# Substitutions in a nanobody designed against a Rhizobium DUF86 protein

The target is a DUF86 domain-containing protein from an unclassified Rhizobium.

Target sequence, possibly a single domain: MSASKAPLLRLRHIRDELDWILPTFHDVSFESFAADIVQIRAAERGLLIISEAAKALPIDMLDSYPQIEWHAVRSIGNLLRHEYERVEPRTLWRTVTVSLPRLSVVIDKMLADQAG

Starting nanobody, numbered sequentially along the chain: EVQLVESGGGLVQPGGSLRLSCAASGSFDPDASQAWYRQAPGKGRELVAGILDDGETVYADSVKGRFTISRDNAKNTLYLQMNSLRPEDTAVYYCAFLDVSRSSRARFLYWGQGTLVTVSS

Here is the predicted structure of the unmutated complex.
């Protein structure tokens, strides 16, 4: 195990979730999303995994990418662990349709920077 | 990979009943959610009923009290019992597996090929 390898692994976990989340929700209206508890649960699970991986990233690394509100990314998992009822469907929908596309761009840059 | 095959569709009069089956094969996460969706001509696909990863069952408002979802884990088969059928229930019915495991390799949309239900007066 190398300390330099662990952040790359966490970034790849985030990338893996983004790879299915972004196309899944790309053209989904709020009304369709809010009416489909299966999609809501999927979004919650995906966000939880992203949040957990972000918690494992070094703070010094995150400080180099201030365009992302990392405190929000790292903390949303706490809200989601107990039930989807703690996050309103509109908030989930905006997160997966607006916020995660923005995160995706930054994650790609972070991965490229780690690869050198 | 999951393969899903629906059966049990057909033509039925209003007020009638049908039972749909979805046989699943291949390897899948035992915590996968399982659901029935339907798509009427000219409409988008909508959730009809689901069994979530914690065992909770959910139903669209339009089918509550008339449809019952169930599964037989020994046979890897998902069922939809449809009673008091209405012309508005006419659609192709699809089963879907939702794999929400931490492995994140699951695609949200494991779909069968569908079975047609026609409710005609």
């Amino acid at each position: 195990m190398s300390a330099s390898k662990a952040p790359l692994l966490r970034l790849r976990h985030i990338r893996d979730e983004l790879d299915w989340i972004l196309p899944t929700f790309h053209d989904v209206s709020f009304e369709s999303f809010a009416a489909d508890i299966v999609q809501i649960r999927a979004a919650e699970r995906g966000l939880l995994i992203i949040s957990e991986a972000a918690k494992a990233l070094p703070i010094d690394m995150l400080d180099s990418y201030p365009q992302i509100e990392w405190h929000a990314v790292r903390s949303i998992g706490n809200l989601l662990r107990h039930e989807y009822e703690r996050v309103e469907p509109r908030t989930l929908w905006r997160t997966v349709t607006v916020s995660l596309p923005r995160l995706s761009v930054v994650i790609d840059k972070m991965l490229a920077d780690q690869a050198g | 990979e999951v393969q899903l095959v629906e059966s049990g569709g057909g033509l039925v009069q209003p007020g009638g009943s049908l039972r749909l089956s979805c046989a699943a094969s291949g390897s899948f996460d035992p915590d996968a959610s399982q659901a029935w969706y339907r798509q009427a001509p000219g409409k988008g696909r909508e959730l009809v009923a689901g069994i979530l990863d914690d065992g909770e069952t959910v139903y669209a408002d339009s089918v509550k009290g008339r449809f019952t979802i169930s599964r037989d884990n020994a046979k890897n088969t998902l069922y939809l019992q449809m009673n008091s059928l209405r012309p508005e229930d006419t659609a192709v019915y699809y089963c879907a597996f939702l794999d929400v495991s931490r492995s994140s390799r699951a695609r949200f949309l494991y779909w069968g090929q569908g079975t047609l239900v026609t409710v005609s007066s």

All structures and outcomes described here come from a predictive model, and none has been measured.

## Trial 1: A106L

Binder A106, in CDR3, becomes the larger leucine. Its contacts are unknown, because the model cannot place the starting nanobody reliably on the target. Predicted affinity is essentially unchanged, and the alanine stays. The placement remains uncertain, so the extra hydrophobic bulk appears to provide no anchor.

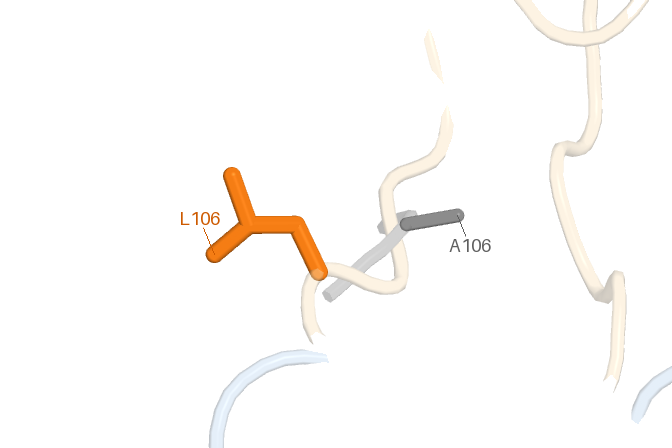
A106L, with the old binder overlaid on the new pose and no target residue near enough to draw; close-ups show old side chains in gray, new ones in orange and target residues in blue. These views use one predicted model apiece and draw its polar contacts as dashes; a bond that most other predictions lack is treated as absent in the text.

## Trial 2: L52F

Phenylalanine replaces binder L52, a CDR2 residue with no established partner. The calculation disfavors the substitution, and it is dropped. The binding mode is still unresolved, although a rigid ring may be harder to accommodate here than leucine.

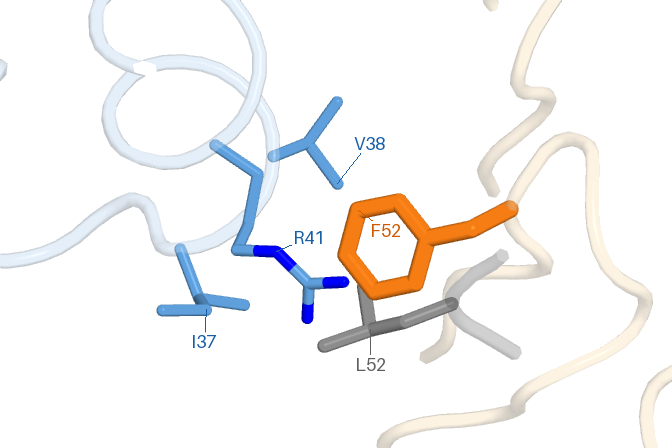
L52F, shown with target I37, V38 and R41.

## Trial 3: L52I

The same binder leucine is exchanged for its isomer, isoleucine. The variant is about as likely to bind, by the model, so leucine is retained. No dependable contacts emerge, but the tie suggests that branching matters little when size and hydrophobicity are preserved.

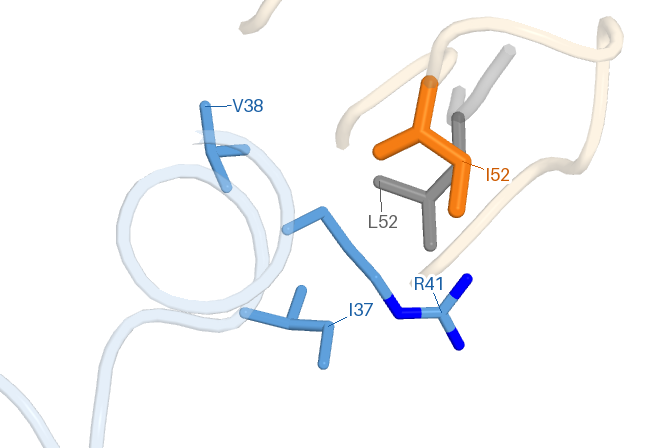
L52I, shown with target I37, V38 and R41.

## Trial 4: L52W/R102K

Binder L52 becomes tryptophan while R102, in CDR3, becomes lysine, and neither original residue has known contacts. Together they are predicted to weaken binding, and both are discarded. The complex remains poorly defined. An oversized ring would be consistent with the phenylalanine result, but the loss of arginine's guanidinium group could also contribute.

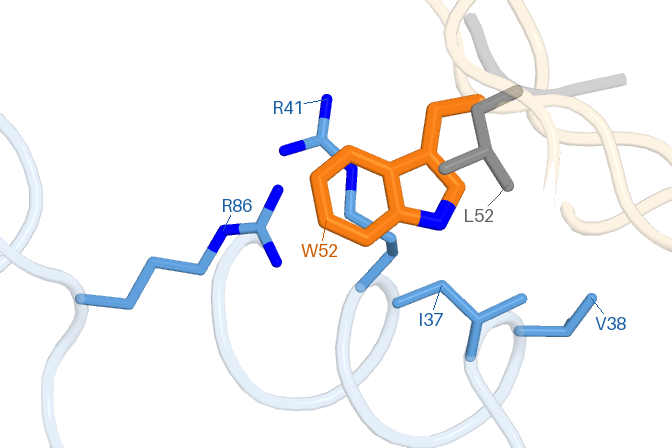
L52W, shown with target I37, V38, R41 and R86.

## Trial 5: L52Q

Glutamine puts a polar amide in place of binder L52, whose partners are still undefined. Predicted affinity is lower, and leucine stays. There is again no reliable geometry to interpret, though a loss at roughly similar size suggests that nonpolar character matters.

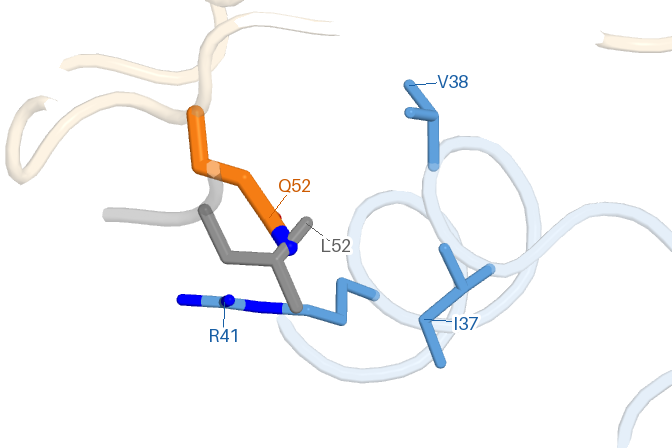
L52Q, shown with target I37, V38 and R41.

## Trial 6: D54Y/S104R

In the binder, D54 of CDR2 becomes tyrosine and S104 of CDR3 becomes arginine, both starting without assignable contacts. The calculation is indifferent to the pair, which is not carried forward. Neither new side chain engages the target consistently, which may explain why an added ring and a more positive charge make so little difference.

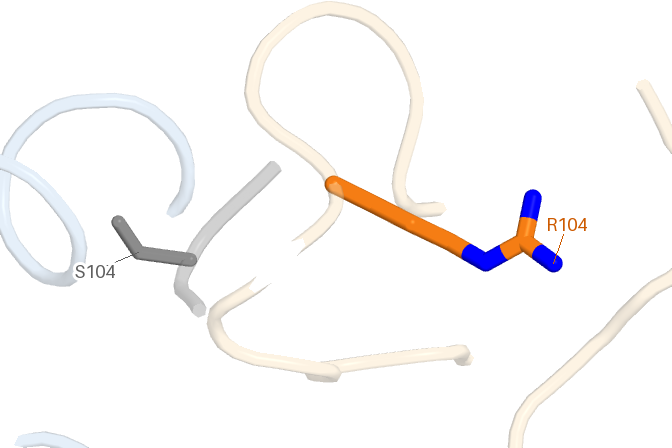
S104R, with the old binder overlaid on the new pose and no target residue within drawing range.

## Trial 7: L52A

Binder L52, still without a defined partner, is shortened to alanine. This variant is expected to be a weaker binder and is set aside. Its placement is also uncertain. Taken together, the series suggests that position 52 prefers a medium-sized aliphatic side chain to a small, polar or aromatic one.

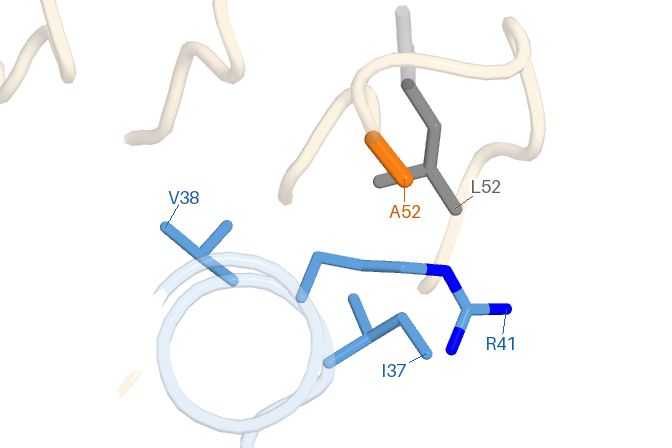
L52A, shown with target I37, V38 and R41.

## Trial 8: D53F

Phenylalanine replaces binder D53, an acidic CDR2 residue whose contacts cannot be assigned. The calculation strongly favors this substitution, and the variant becomes the best design so far.

The model now settles on a binding mode, with F53 lying against target R45. Aspartate might seem the natural partner for arginine, but arginine also offers a flat guanidinium group and an aliphatic stem, both suited to an aromatic ring. The ring probably supplies an anchor, and removing a carboxylate that is costly to bury may help too.

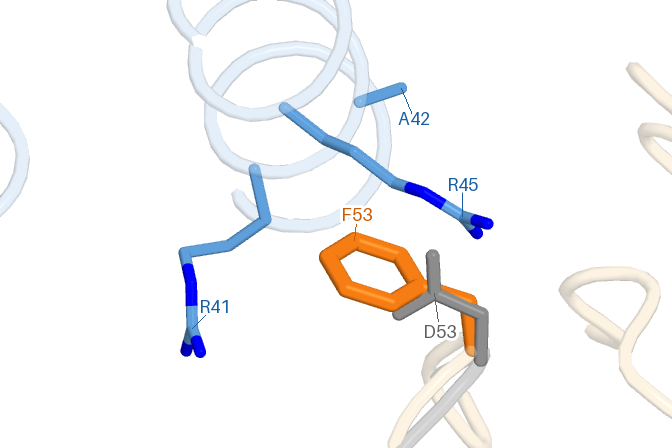
D53F with target R41, A42 and R45, the old binder overlaid on the new pose.

## Trial 9: R107G

Binder R107, a CDR3 residue with no persistent hold on the target, becomes glycine. Predicted affinity falls, so arginine is kept. The glycine makes no lasting contact either, while binder V100 now reaches target R45. The cost is probably indirect, since glycine allows many more backbone conformations and may loosen the loop.

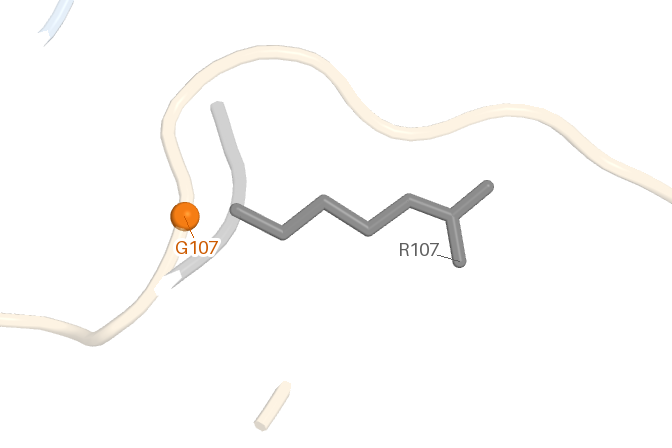
R107G, with no target residue close enough to appear.

## Trial 10: V58I

Binder V58, in CDR2, rests against target I37 and is lengthened to isoleucine. The resulting design is less likely to bind, by the model, and valine stays. I58 still meets I37, but binder L98 loses its contact with target W20. The added carbon may nudge the nanobody enough to disturb packing elsewhere.

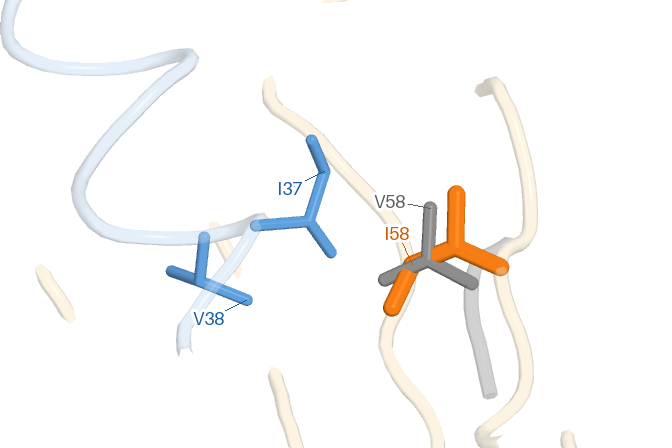
V58I, shown with target I37 and V38.

## Trial 11: F108M

Methionine replaces binder F108, whose ring in CDR3 sits against target D19 and W20. The substitution is predicted to weaken binding sharply and is rejected. M108 has no consistent contact with the target, and a new one between binder L98 and target A42 does not compensate. Hydrophobicity alone seems insufficient here, as a flexible chain lacks the broad, rigid face that a ring presents to tryptophan.

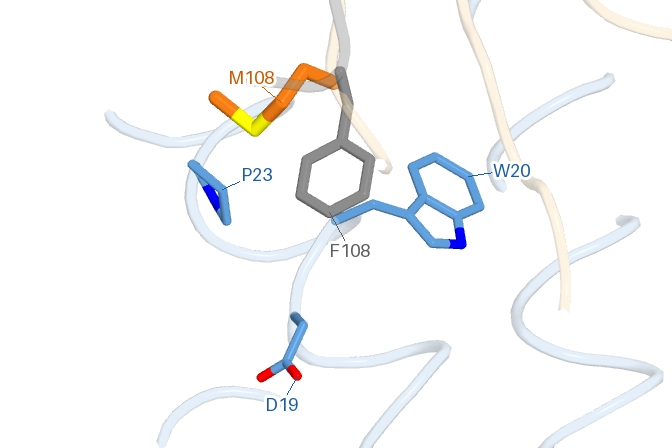
F108M, shown with target D19, W20 and P23.

## Trial 12: S33T/F108Y

Binder S33, in CDR1, only grazes target V38 and becomes threonine, while F108, against target D19 and W20, becomes tyrosine. Predicted affinity is higher, and both substitutions enter the best design so far.

T33 still only brushes V38, and Y108 keeps the partners that phenylalanine had, so the contacts do not explain the gain. Threonine adds a methyl group near a nonpolar residue, and tyrosine preserves the ring while adding a hydroxyl in a partly polar setting. Either or both could be responsible.

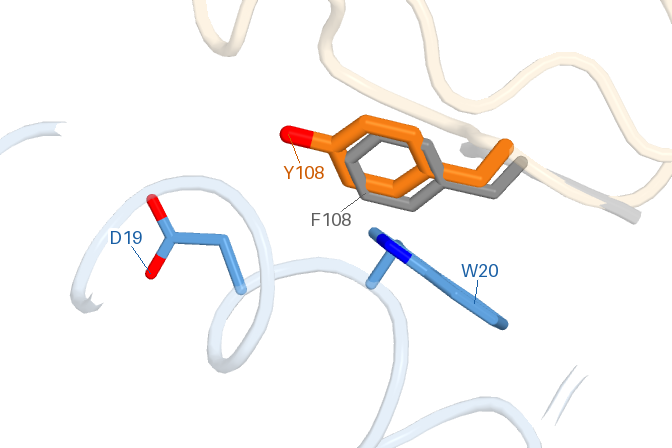
F108Y, shown with target D19 and W20.

## Trial 13: V100L

Binder V100, in CDR3, contacts target W20 and is enlarged to leucine. The model disfavors the change, and valine is retained. L100 keeps W20 and extends to target R45, so a wider reach need not mean a better fit. It may crowd the arginine that binder F53 uses, or the loop may depend on valine's compact, beta-branched shape.

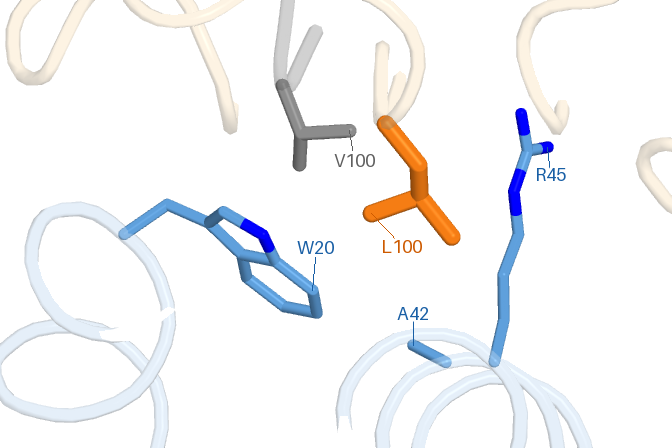
V100L, shown with target W20, A42 and R45.

## Trial 14: A106P

Proline replaces binder A106, which has no regular contact with the target. The variant is expected to be a stronger binder and becomes the best design so far.

P106 does not engage the target itself, but salt bridges appear from binder R102 to target D16 and from binder R105 to target D19. Proline restricts the backbone and plausibly holds CDR3 in a shape that presents these arginines to the acidic face of the helix. Leucine, which imposes no such restraint, made no difference here, albeit in the starting design.

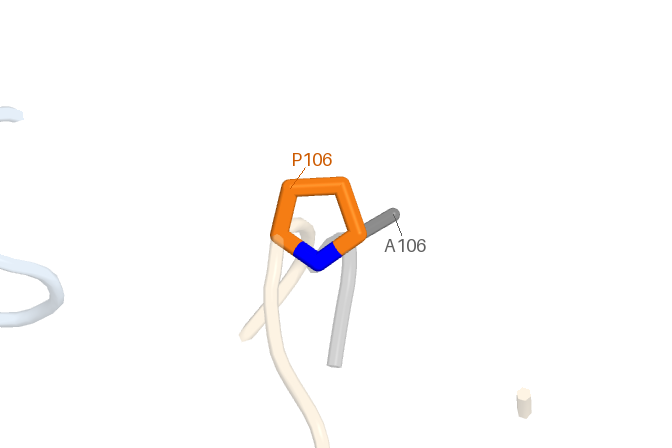
A106P, with no target residue near enough to be drawn.

## Trial 15: R107G

Binder R107, now next to proline and still without a stable target partner, is changed to glycine. Predicted affinity is much lower, and the substitution is discarded. G107 remains unengaged and binder Y108 picks up target P23, but the salt bridge from binder R102 to target D16 is lost. The penalty exceeds that in trial 9, perhaps because flexibility now undoes the order that proline introduced.

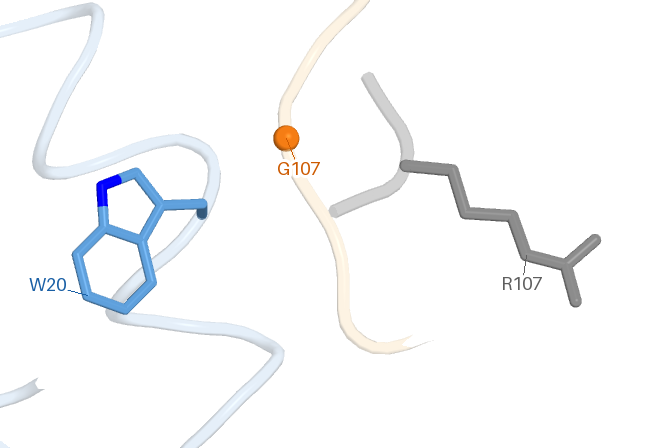
R107G with target W20, the old binder overlaid on the new pose.

## Trial 16: L109S

Binder L109, near the end of CDR3, makes no sustained target contact and becomes the small, polar serine. The calculation strongly disfavors it, so leucine stays.

S109 likewise stays clear of the target, yet the nanobody shifts position. Binder R102 and R105 lose their salt bridges to target D16 and D19, and binder Y108 leaves D19. Leucine probably supports the base of the loop through hydrophobic packing within the nanobody.

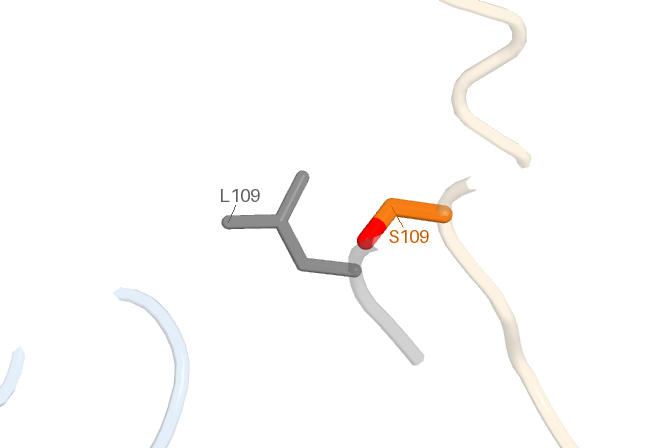
L109S, with no target residue within drawing range.

## Trial 17: V100L

Leucine replaces binder V100, the neighbor of target W20, in the design that now carries P106. This variant is far less likely to bind, by the model, and is dropped. L100 touches target W20, A42 and R45, while the salt bridge from binder R105 to target D19 disappears. A stiffer loop may be less able to absorb the extra volume, which would account for a larger loss than in trial 13.

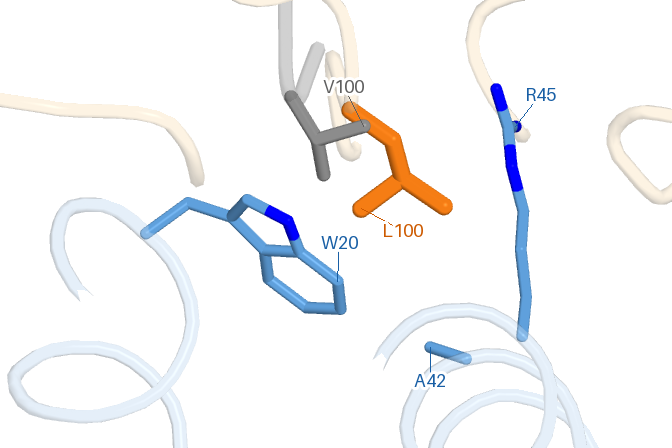
V100L, shown with target W20, A42 and R45.

## Trial 18: T33I/V100L

Binder T33, by now seated against target V38, becomes isoleucine, and V100, against target W20, becomes leucine. The pair is predicted to weaken binding greatly, and neither is kept. I33 spans target V38 and A42, and L100 meets W20 and R45. Since V100L alone incurs a large penalty, the trial shows that isoleucine does not rescue it but leaves the effect of T33I alone unknown.

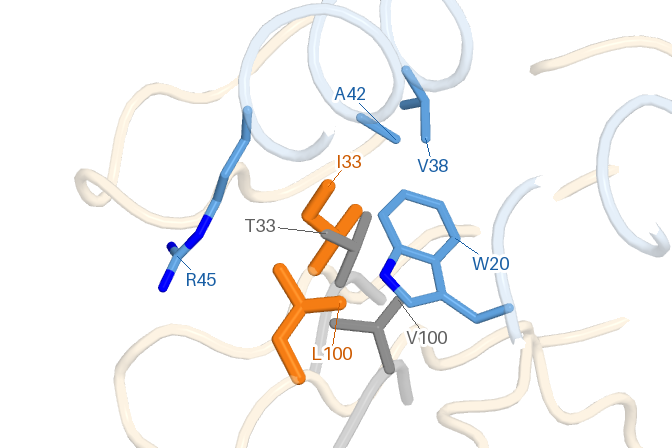
T33I/V100L, shown with target W20, V38, A42 and R45.

## The resulting design

The best design overall is that of trial 14, carrying S33T/D53F/A106P/F108Y. Its predicted affinity is far higher than that of the starting nanobody, and its interface is modelled with confidence.

Final sequence: EVQLVESGGGLVQPGGSLRLSCAASGSFDPDATQAWYRQAPGKGRELVAGILFDGETVYADSVKGRFTISRDNAKNTLYLQMNSLRPEDTAVYYCAFLDVSRSSRPRYLYWGQGTLVTVSS

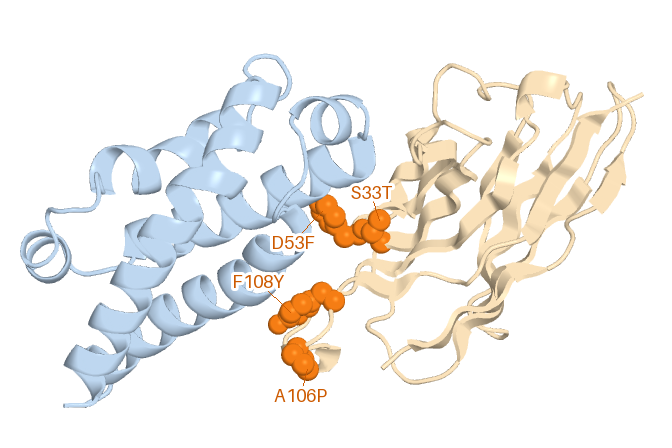
The whole final complex, with the target in pale blue, the binder in pale orange and side chains that differ from the start as orange spheres.

## What the target wants from a binder

The predictions favor a binder that covers two largely helical patches. On the first, running from target D36 to R45, the clearest preference is for an aromatic ring at binder position 53, against R45. Binder L52 lies on V38 and R41, where a medium aliphatic side chain seems best, and V58 is preferred to isoleucine against I37. Binder T33 contacts V38, E56 forms a salt bridge with R41, and the framework contributes L47 against D36, I37 and V38, along with Y37, which hydrogen-bonds to D36. The preferences of E56 and these framework residues are untested.

The second patch centers on target W20, met by binder L98, V100 and Y108. Here the model favors compact valine at 100 and an aromatic ring at 108. Binder R102 and R105 pair with target D16 and D19, although R102 also lies near the like-charged target R12. This arrangement appears to depend on CDR3 residues that do not themselves hold the target, namely P106, R107 and L109.

The calculations argue against enlarging positions 58 or 100 to leucine-sized side chains, making 52 small, polar or aromatic, removing the ring at 108, and introducing glycine at 107 or serine at 109. Overall, they favor close-fitting side chains on a well-supported CDR3 over added bulk that merely reaches more of the target.